The target is an MIP18 family-like domain-containing protein from Chloroflexota.

Target sequence: MTNSELTKTILDALHKVEHPSIAASLLDLGMVRGIEINEEGKVDLTLVIPFPAIPEQIRTHMINSLAQAAKAVGGEIVSVQVEVMNDEEKQTFMVKEQANWRG

Starting minibinder sequence: MTAKEAKERLKEIARRLDEGDEEAIEAAEELIEEVAEIDDEDEEGRYFIRWTLRVAMRIFRRR

Co-folded model of the target and the binder:
Amino acid sequence: MTNSELTKTILDALHKVEHPSIAASLLDLGMVRGIEINEEGKVDLTLVIPFPAIPEQIRTHMINSLAQAAKAVGGEIVSVQVEVMNDEEKQTFMVKEQANWRG
Amino acid sequence: MTAKEAKERLKEIARRLDEGDEEAIEAAEELIEEVAEIDDEDEEGRYFIRWTLRVAMRIFRRR
Repeated sequence: MTNSELTKTILDALHKVEHPSIAASLLDLGMVRGIEINEEGKVDLTLVIPFPAIPEQIRTHMINSLAQAAKAVGGEIVSVQVEVMNDEEKQTFMVKEQANWRG
Repeated sequence: MTAKEAKERLKEIARRLDEGDEEAIEAAEELIEEVAEIDDEDEEGRYFIRWTLRVAMRIFRRR
């Protein structure tokens, strides 16, 4: 697999990772941004959370889901930054969450 | 209760759920019902505390 094919494959895999409770990908919800993938398939990204007191176990679960998706196609997440959504991002998230909640 | 107390209970519930303590499901459901009684949190904060509890139950109550 070429480097550009590897990058695209890793991006596609990350785009398929959905929130456990919402029928939408983490990227579509605005919960992942800043994805950078090097020639070796090493991934840096930012996890964006709507609530700063989200328990570590939930954040870890989401990070592990992304990591597993990347690893399945030859990637590896090596850095994750955590940021909190601003007001506009929270509003967009709340609309998408309410429209897509799996129940 | 205070927002601090609610968030500490949330953290403990998530820890218990992650460890497989199924009694924490009932604790999570109880806290969801008590969210309206948080004195120092606005509607958005109450929404996200409830949301986080539901997410924790979904993640760790696998079938």

All structures and binding effects described here come from computed models of the complex, not from measurements.

Problem: In the starting design, Tyr47 on helix 3 rests against target Met94 and hydrogen-bonds to target Glu97. What does Tyr47→Gln do?

Solution: Predicted affinity falls. Gln47 only grazes target Met94 and loses the hydrogen bond, although binder Trp51 gains contact with target Trp101. Glutamine probably lacks the ring's reach and broad surface. The starting sequence remains the working design.

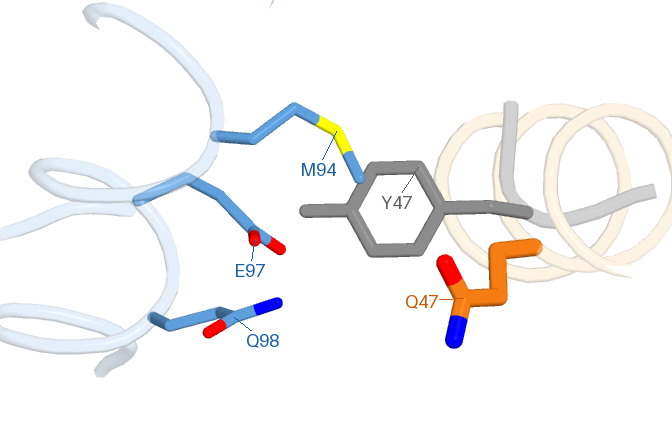
Tyr47→Gln, with the old side chain in gray, the new one in orange, and target Met94, Glu97 and Gln98 in blue. These views use one predicted model apiece and draw its polar contacts as dashes; the description keeps to bonds found in a majority of the models.

Problem: On helix 3, binder Phe48 contacts target Pro50, Phe51, Phe93 and Met94, and binder Ile49 touches target Phe51. How do Phe48→Ile and Ile49→Thr fare together?

Solution: The pair is computed to be unfavorable. Ile48 keeps only target Phe51, Thr49 has no lasting partner, and binder Lys7 loses its contacts. Smaller side chains likely cover this hydrophobic patch less well, though neither replacement can be blamed individually.

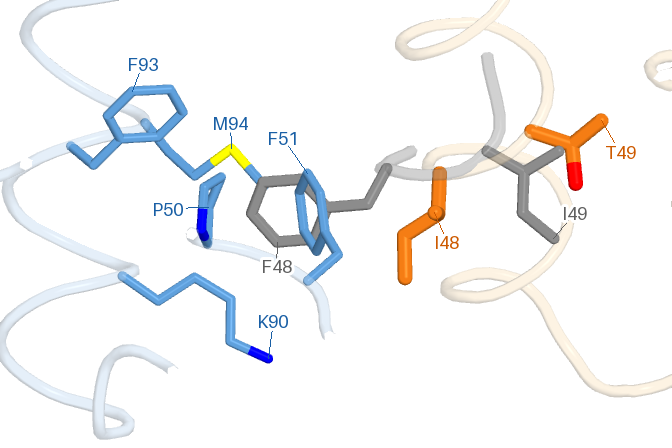
Phe48→Ile and Ile49→Thr beside target Pro50, Phe51, Phe93 and Met94.

Problem: Binder Tyr47 still meets target Met94 and Glu97. What follows from Tyr47→Glu?

Solution: Predicted affinity decreases, and the binder cannot be placed reliably on the target. Removing the ring and bringing a negative charge near target Glu97 are plausible causes.

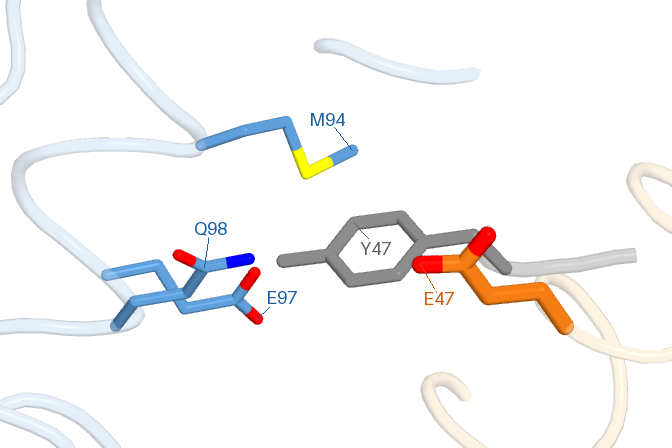
Tyr47→Glu with target Met94, Glu97 and Gln98.

Problem: Binder Phe60, on helix 3, lies against target Gln57, while binder Arg62, in a loop, has no lasting target contact. What is the effect of Phe60→Ile with Arg62→Glu?

Solution: The predicted effect is strongly negative. The modelled complex is too uncertain to show contacts, so the lost ring, the charge reversal or both could be responsible.

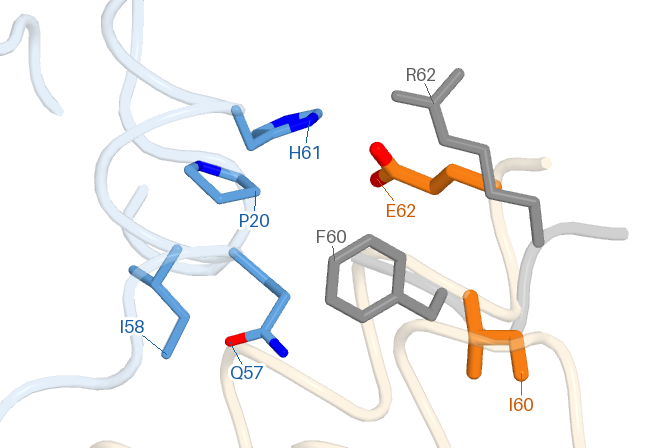
Phe60→Ile and Arg62→Glu with target Pro20, Gln57, Ile58 and His61.

Problem: On helix 3, binder Val55 touches target His19, Ile58 and Trp101, and binder Ile59 touches target Pro20, Ile58 and His61. What happens with Val55→Ala and Ile59→Pro?

Solution: Predicted affinity falls steeply, and no dependable binding arrangement emerges. Alanine offers less nonpolar surface and proline tends to disrupt helices, so either may contribute.

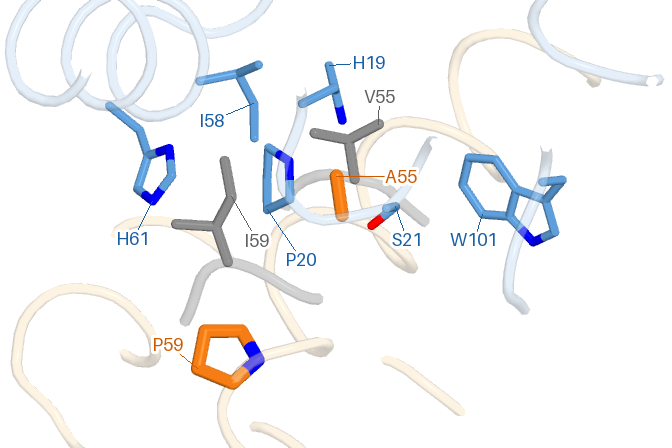
Val55→Ala and Ile59→Pro with target His19, Pro20, Ile58, His61 and Trp101.

Problem: Binder Thr52, on helix 3, sits against target Ile54 and Pro55. How does Thr52→Ser, which removes a methyl group, affect the design?

Solution: Predicted affinity rises, and Ser52 enters the working design. Serine only brushes target Phe51, Ile54, Pro55 and Ile58, so added packing does not explain the gain. A smaller residue may let the helix settle more comfortably.

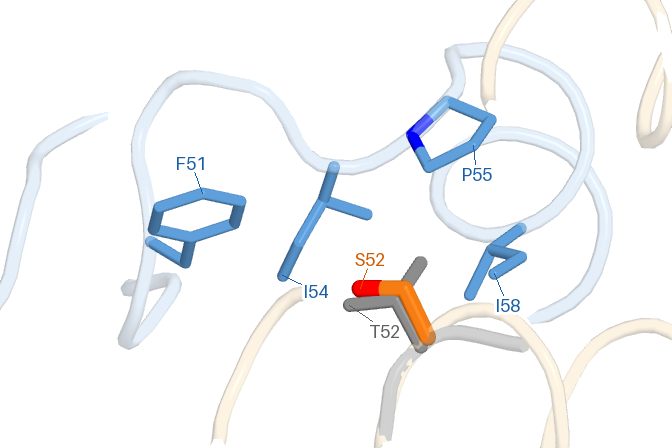
Thr52→Ser near target Phe51, Ile54, Pro55 and Ile58.

Problem: Binder Lys7, on helix 1, contacts target Phe51 and Ala53. What comes of Lys7→Arg?

Solution: Predicted affinity is about the same, and lysine stays. Arg7 keeps the positive charge and touches target Ala53 but not Phe51, suggesting that the lost contact matters little.

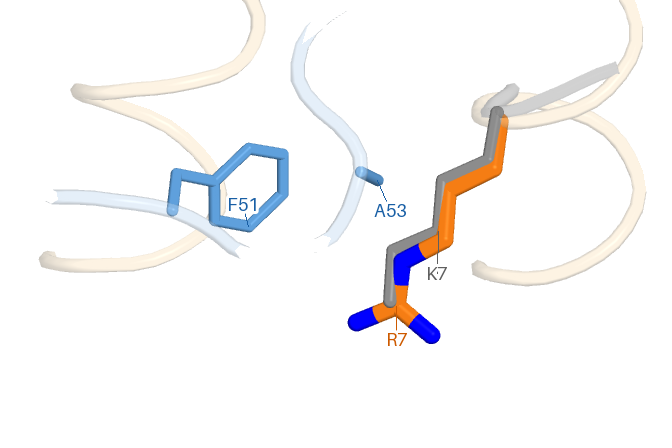
Lys7→Arg beside target Phe51 and Ala53.

Problem: Binder Arg15, on helix 1, grazes target Gln57. Binder Trp51, on helix 3, contacts target Pro50, Ile54, Phe93 and Glu97. How do Arg15→Glu and Trp51→Phe fare?

Solution: The pair is computed to be roughly neutral and is not kept. Glu15 still grazes target Gln57. The binder's new Phe51 retains target Phe93 and Glu97 while trading Pro50 and Ile54 for Ile22 and Trp101, perhaps an even exchange.

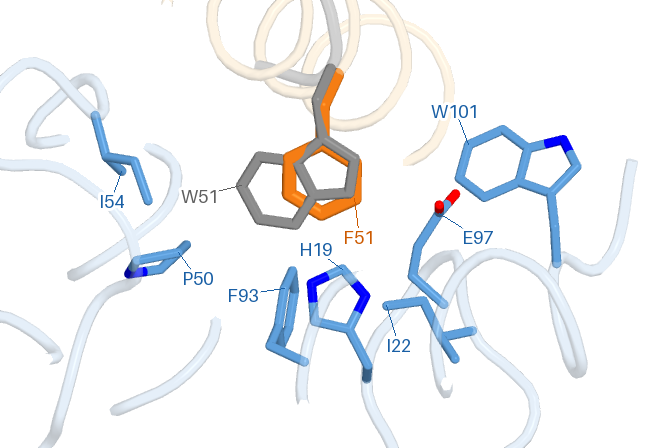
Trp51→Phe among target Ile22, Pro50, Ile54, Phe93, Glu97 and Trp101.

Problem: Binder Lys4, on helix 1, has no regular target partner, and binder Ser52 lightly touches target Phe51, Ile54, Pro55 and Ile58. What do Lys4→Ala and Ser52→Thr do?

Solution: They are predicted to diminish binding. Ala4 stays out of contact, and Thr52 again presses on target Ile54 and Pro55. Threonine is the likelier cause, since the opposite replacement was favorable on its own.

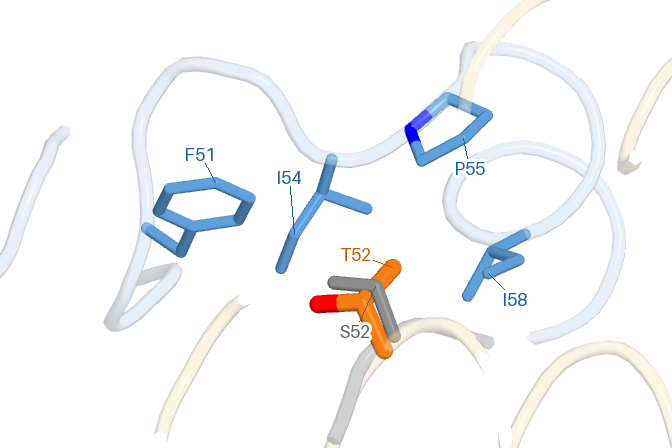
Ser52→Thr with target Phe51, Ile54, Pro55 and Ile58.

Problem: Binder Asp18, on helix 1, touches target Gln57, and binder Trp51 meets target Pro50, Ile54, Phe93 and Glu97. What results from Asp18→Glu with Trp51→Tyr?

Solution: Predicted affinity increases, and both join the working design. Glu18 still touches target Gln57. Tyr51 hydrogen-bonds to target His19 and lies against it and target Ile54, Phe93 and Glu97. A ring with a polar tip may suit this partly polar pocket, although the trial does not separate the two replacements.

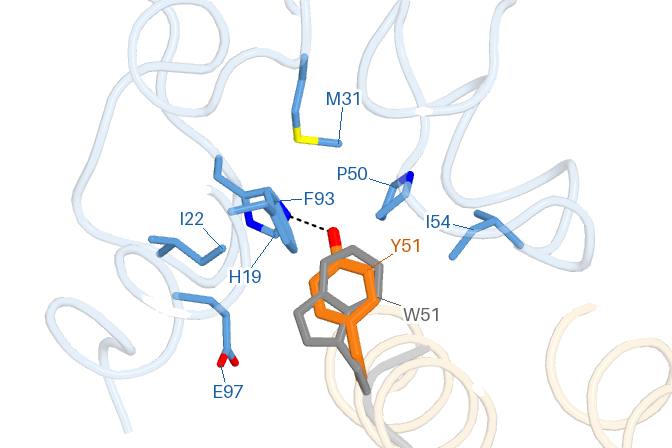
Trp51→Tyr among target His19, Pro50, Ile54, Phe93 and Glu97.

Problem: Binder Glu44, on helix 3, forms a salt bridge with target Lys90 but lies near the like-charged target Asp87. Binder Tyr51 hydrogen-bonds to target His19. How do Glu44→Tyr and Tyr51→Trp affect the design?

Solution: Predicted affinity decreases sharply. Tyr44 contacts target Lys90, Gln91 and Met94, hydrogen-bonding to Gln91, while Trp51 touches target His19 without bonding to it. The new contacts apparently fail to repay the lost salt bridge and hydrogen bond.

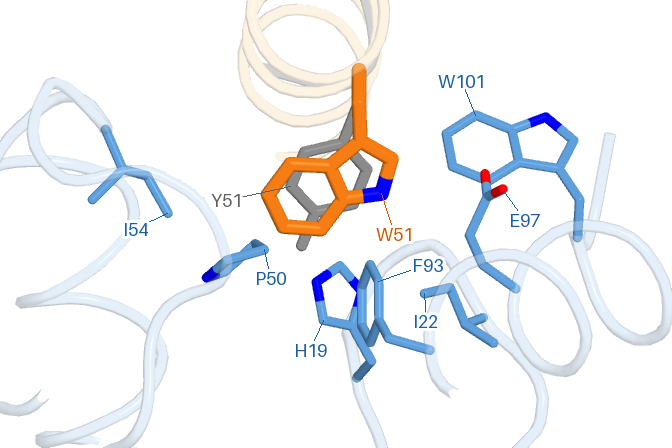
Tyr51→Trp among target His19, Pro50, Ile54, Phe93 and Glu97.

Problem: Binder Glu44 pairs with target Lys90, and binder Val55 contacts target His19, Ile58 and Trp101. What happens with Glu44→Leu and Val55→Ile?

Solution: This trial is computed to be highly unfavorable. Leu44 touches target Lys90 and Met94 but cannot form a salt bridge. Ile55 keeps valine's partners, while binder Tyr51 loses target Ile54 and binder Ser52 loses target Pro55. The missing charge, crowding by isoleucine or both may be at work.

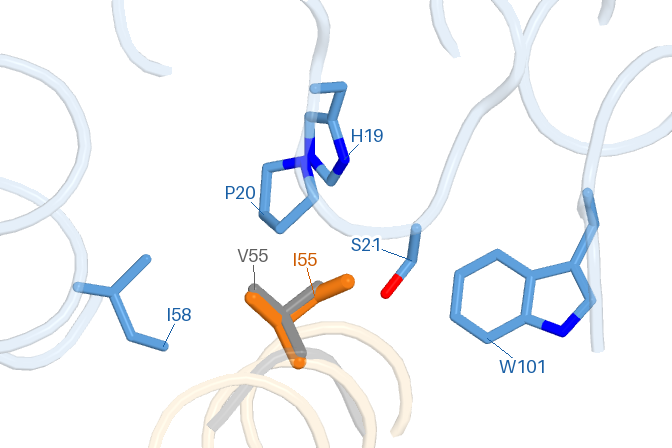
Val55→Ile near target His19, Ile58 and Trp101.

Problem: Binder Ala14, on helix 1, rests on target Pro55. What does Ala14→Phe do?

Solution: It is predicted to diminish binding greatly. Phe14 reaches target Pro55, Gln57 and Ile58, and contacts shift elsewhere: target Phe51 leaves binder Lys7 and meets binder Glu44 and Tyr47. The ring may be too bulky here, but the contacts alone do not explain the loss.

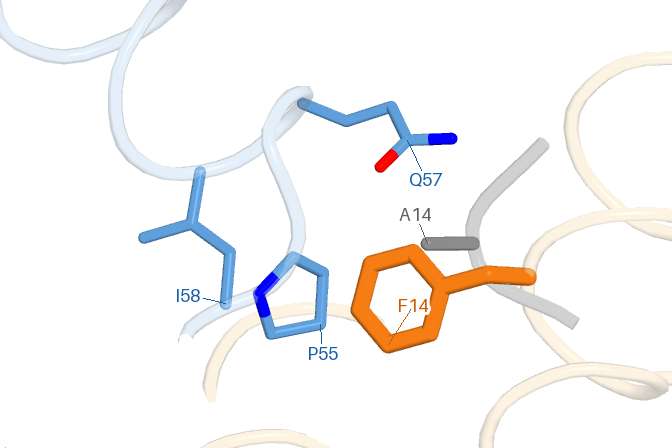
Ala14→Phe beside target Pro55, Gln57 and Ile58.

Problem: Binder Ser52 now sits against target Pro55. What is the effect of Ser52→Thr alone?

Solution: Predicted affinity falls by a large margin. Thr52 touches target Ile54 and Pro55, while binder Tyr51 loses its contact with target Ile54. The extra methyl group probably competes with the neighboring ring for space.

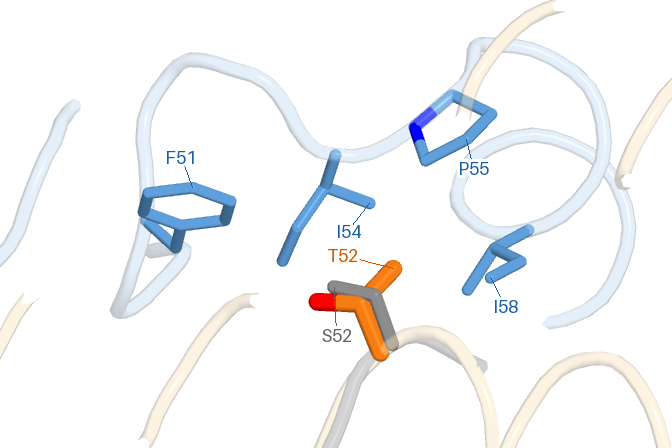
Ser52→Thr near target Phe51, Ile54, Pro55 and Ile58.

Problem: Binder Glu41, in a loop, skims target Phe51, and binder Ile59 contacts target Pro20, Ile58 and His61. How do Glu41→Tyr and Ile59→Ser fare?

Solution: The predicted effect is strongly negative, and the binder's placement becomes uncertain. Both trials that remove Ile59 end this way, hinting that its hydrophobic bulk matters, though neither changes it alone.

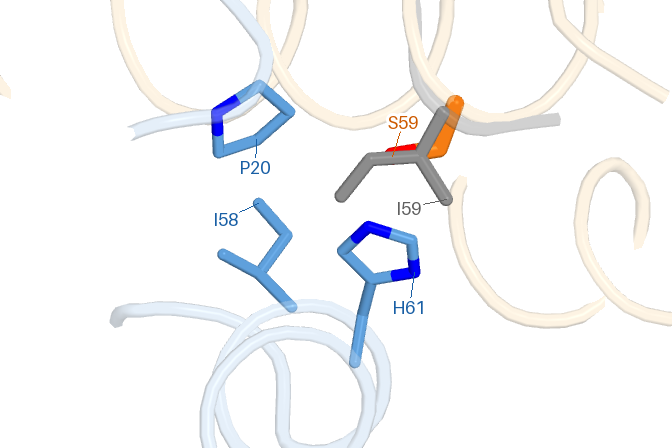
Ile59→Ser, laid onto the earlier design's pose, with target Pro20, Ile58 and His61.

Problem: Binder Val55 touches target His19, Ile58 and Trp101, and its helix neighbor Ala56 touches target Ile58. What follows from Val55→Thr with Ala56→Leu?

Solution: The pair is predicted to boost binding and enters the working design. Thr55 keeps target His19 and Ile58, gives up Trp101 and hydrogen-bonds to target Ser21. Leu56 spans target Pro55 and Ile58. The new bond, the broader hydrophobic cover or both could account for the gain.

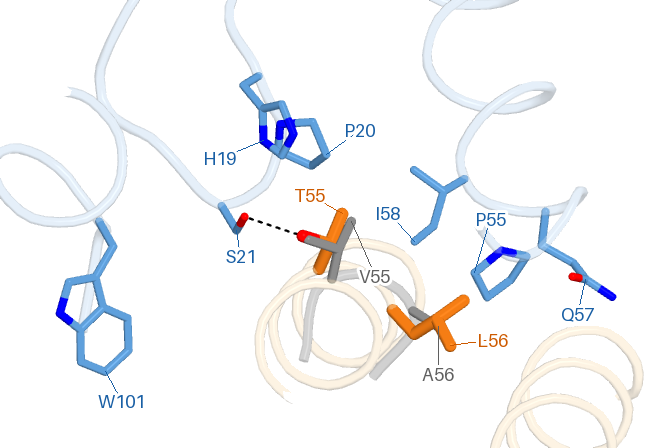
Val55→Thr and Ala56→Leu with target His19, Ser21, Pro55, Ile58 and Trp101.

Problem: Binder Glu44 now touches target Phe51 and keeps its salt bridge to target Lys90, while binder Leu56 covers target Pro55 and Ile58. What do Glu44→Tyr and Leu56→Met do?

Solution: Predicted affinity decreases, so neither is kept. Tyr44 hydrogen-bonds to target Gln91 and touches target Met94, and Met56 adds target Gln57 to leucine's partners. As in the other trials replacing Glu44, the lost salt bridge is a likely but unisolated cause.

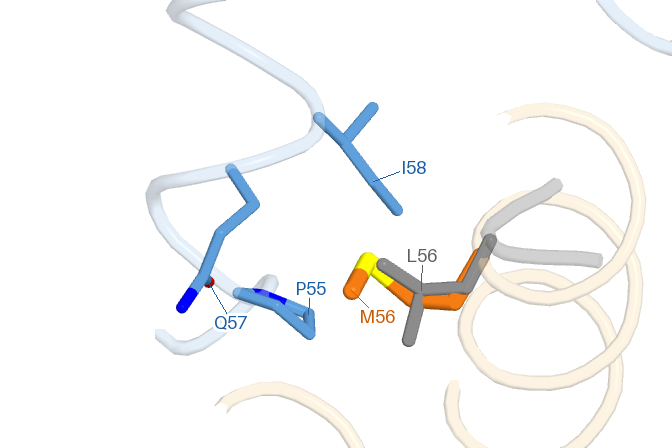
Leu56→Met beside target Pro55, Gln57 and Ile58.

The best design overall carries Asp18→Glu, Trp51→Tyr, Thr52→Ser, Val55→Thr and Ala56→Leu. Its predicted affinity is far above that of the start, and its interface is modelled with confidence.

Final sequence: MTAKEAKERLKEIARRLEEGDEEAIEAAEELIEEVAEIDDEDEEGRYFIRYSLRTLMRIFRRR

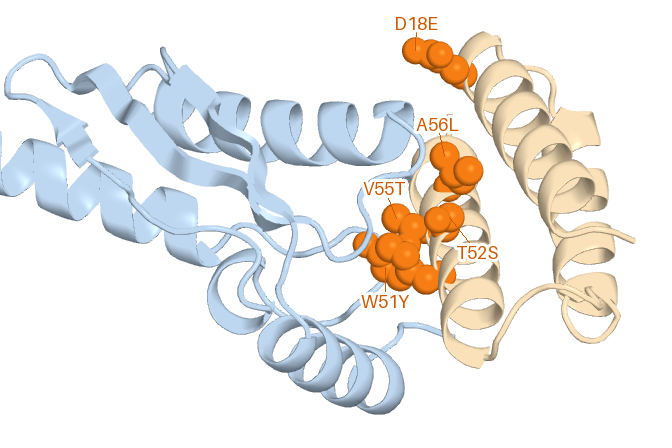
The whole final complex, with the target in pale blue, the binder in pale orange and the side chains that differ from the start as orange spheres.

The predictions favor a binder whose helix 3 carries most of the interface, combining hydrophobic cover with well-placed polar groups. Binder positions 47, 48 and 51 suit aromatic rings, gathered around target Phe51, with Tyr47 hydrogen-bonding to target Glu97 and Tyr51 to target His19. Binder position 52 does better with a small serine than with threonine.

On evidence from paired replacements, the predictions also favor binder Glu44 opposite target Lys90, binder Thr55 beside target Ser21, hydrophobic binder Leu56 and Ile59 around target Ile58, and binder Phe60 against target Gln57. Within the binder, they argue against a bulky ring at 14, glutamine or glutamate at 47 and, less directly, losing the charge at 44, shrinking 48 and 49, or placing proline or serine at 59.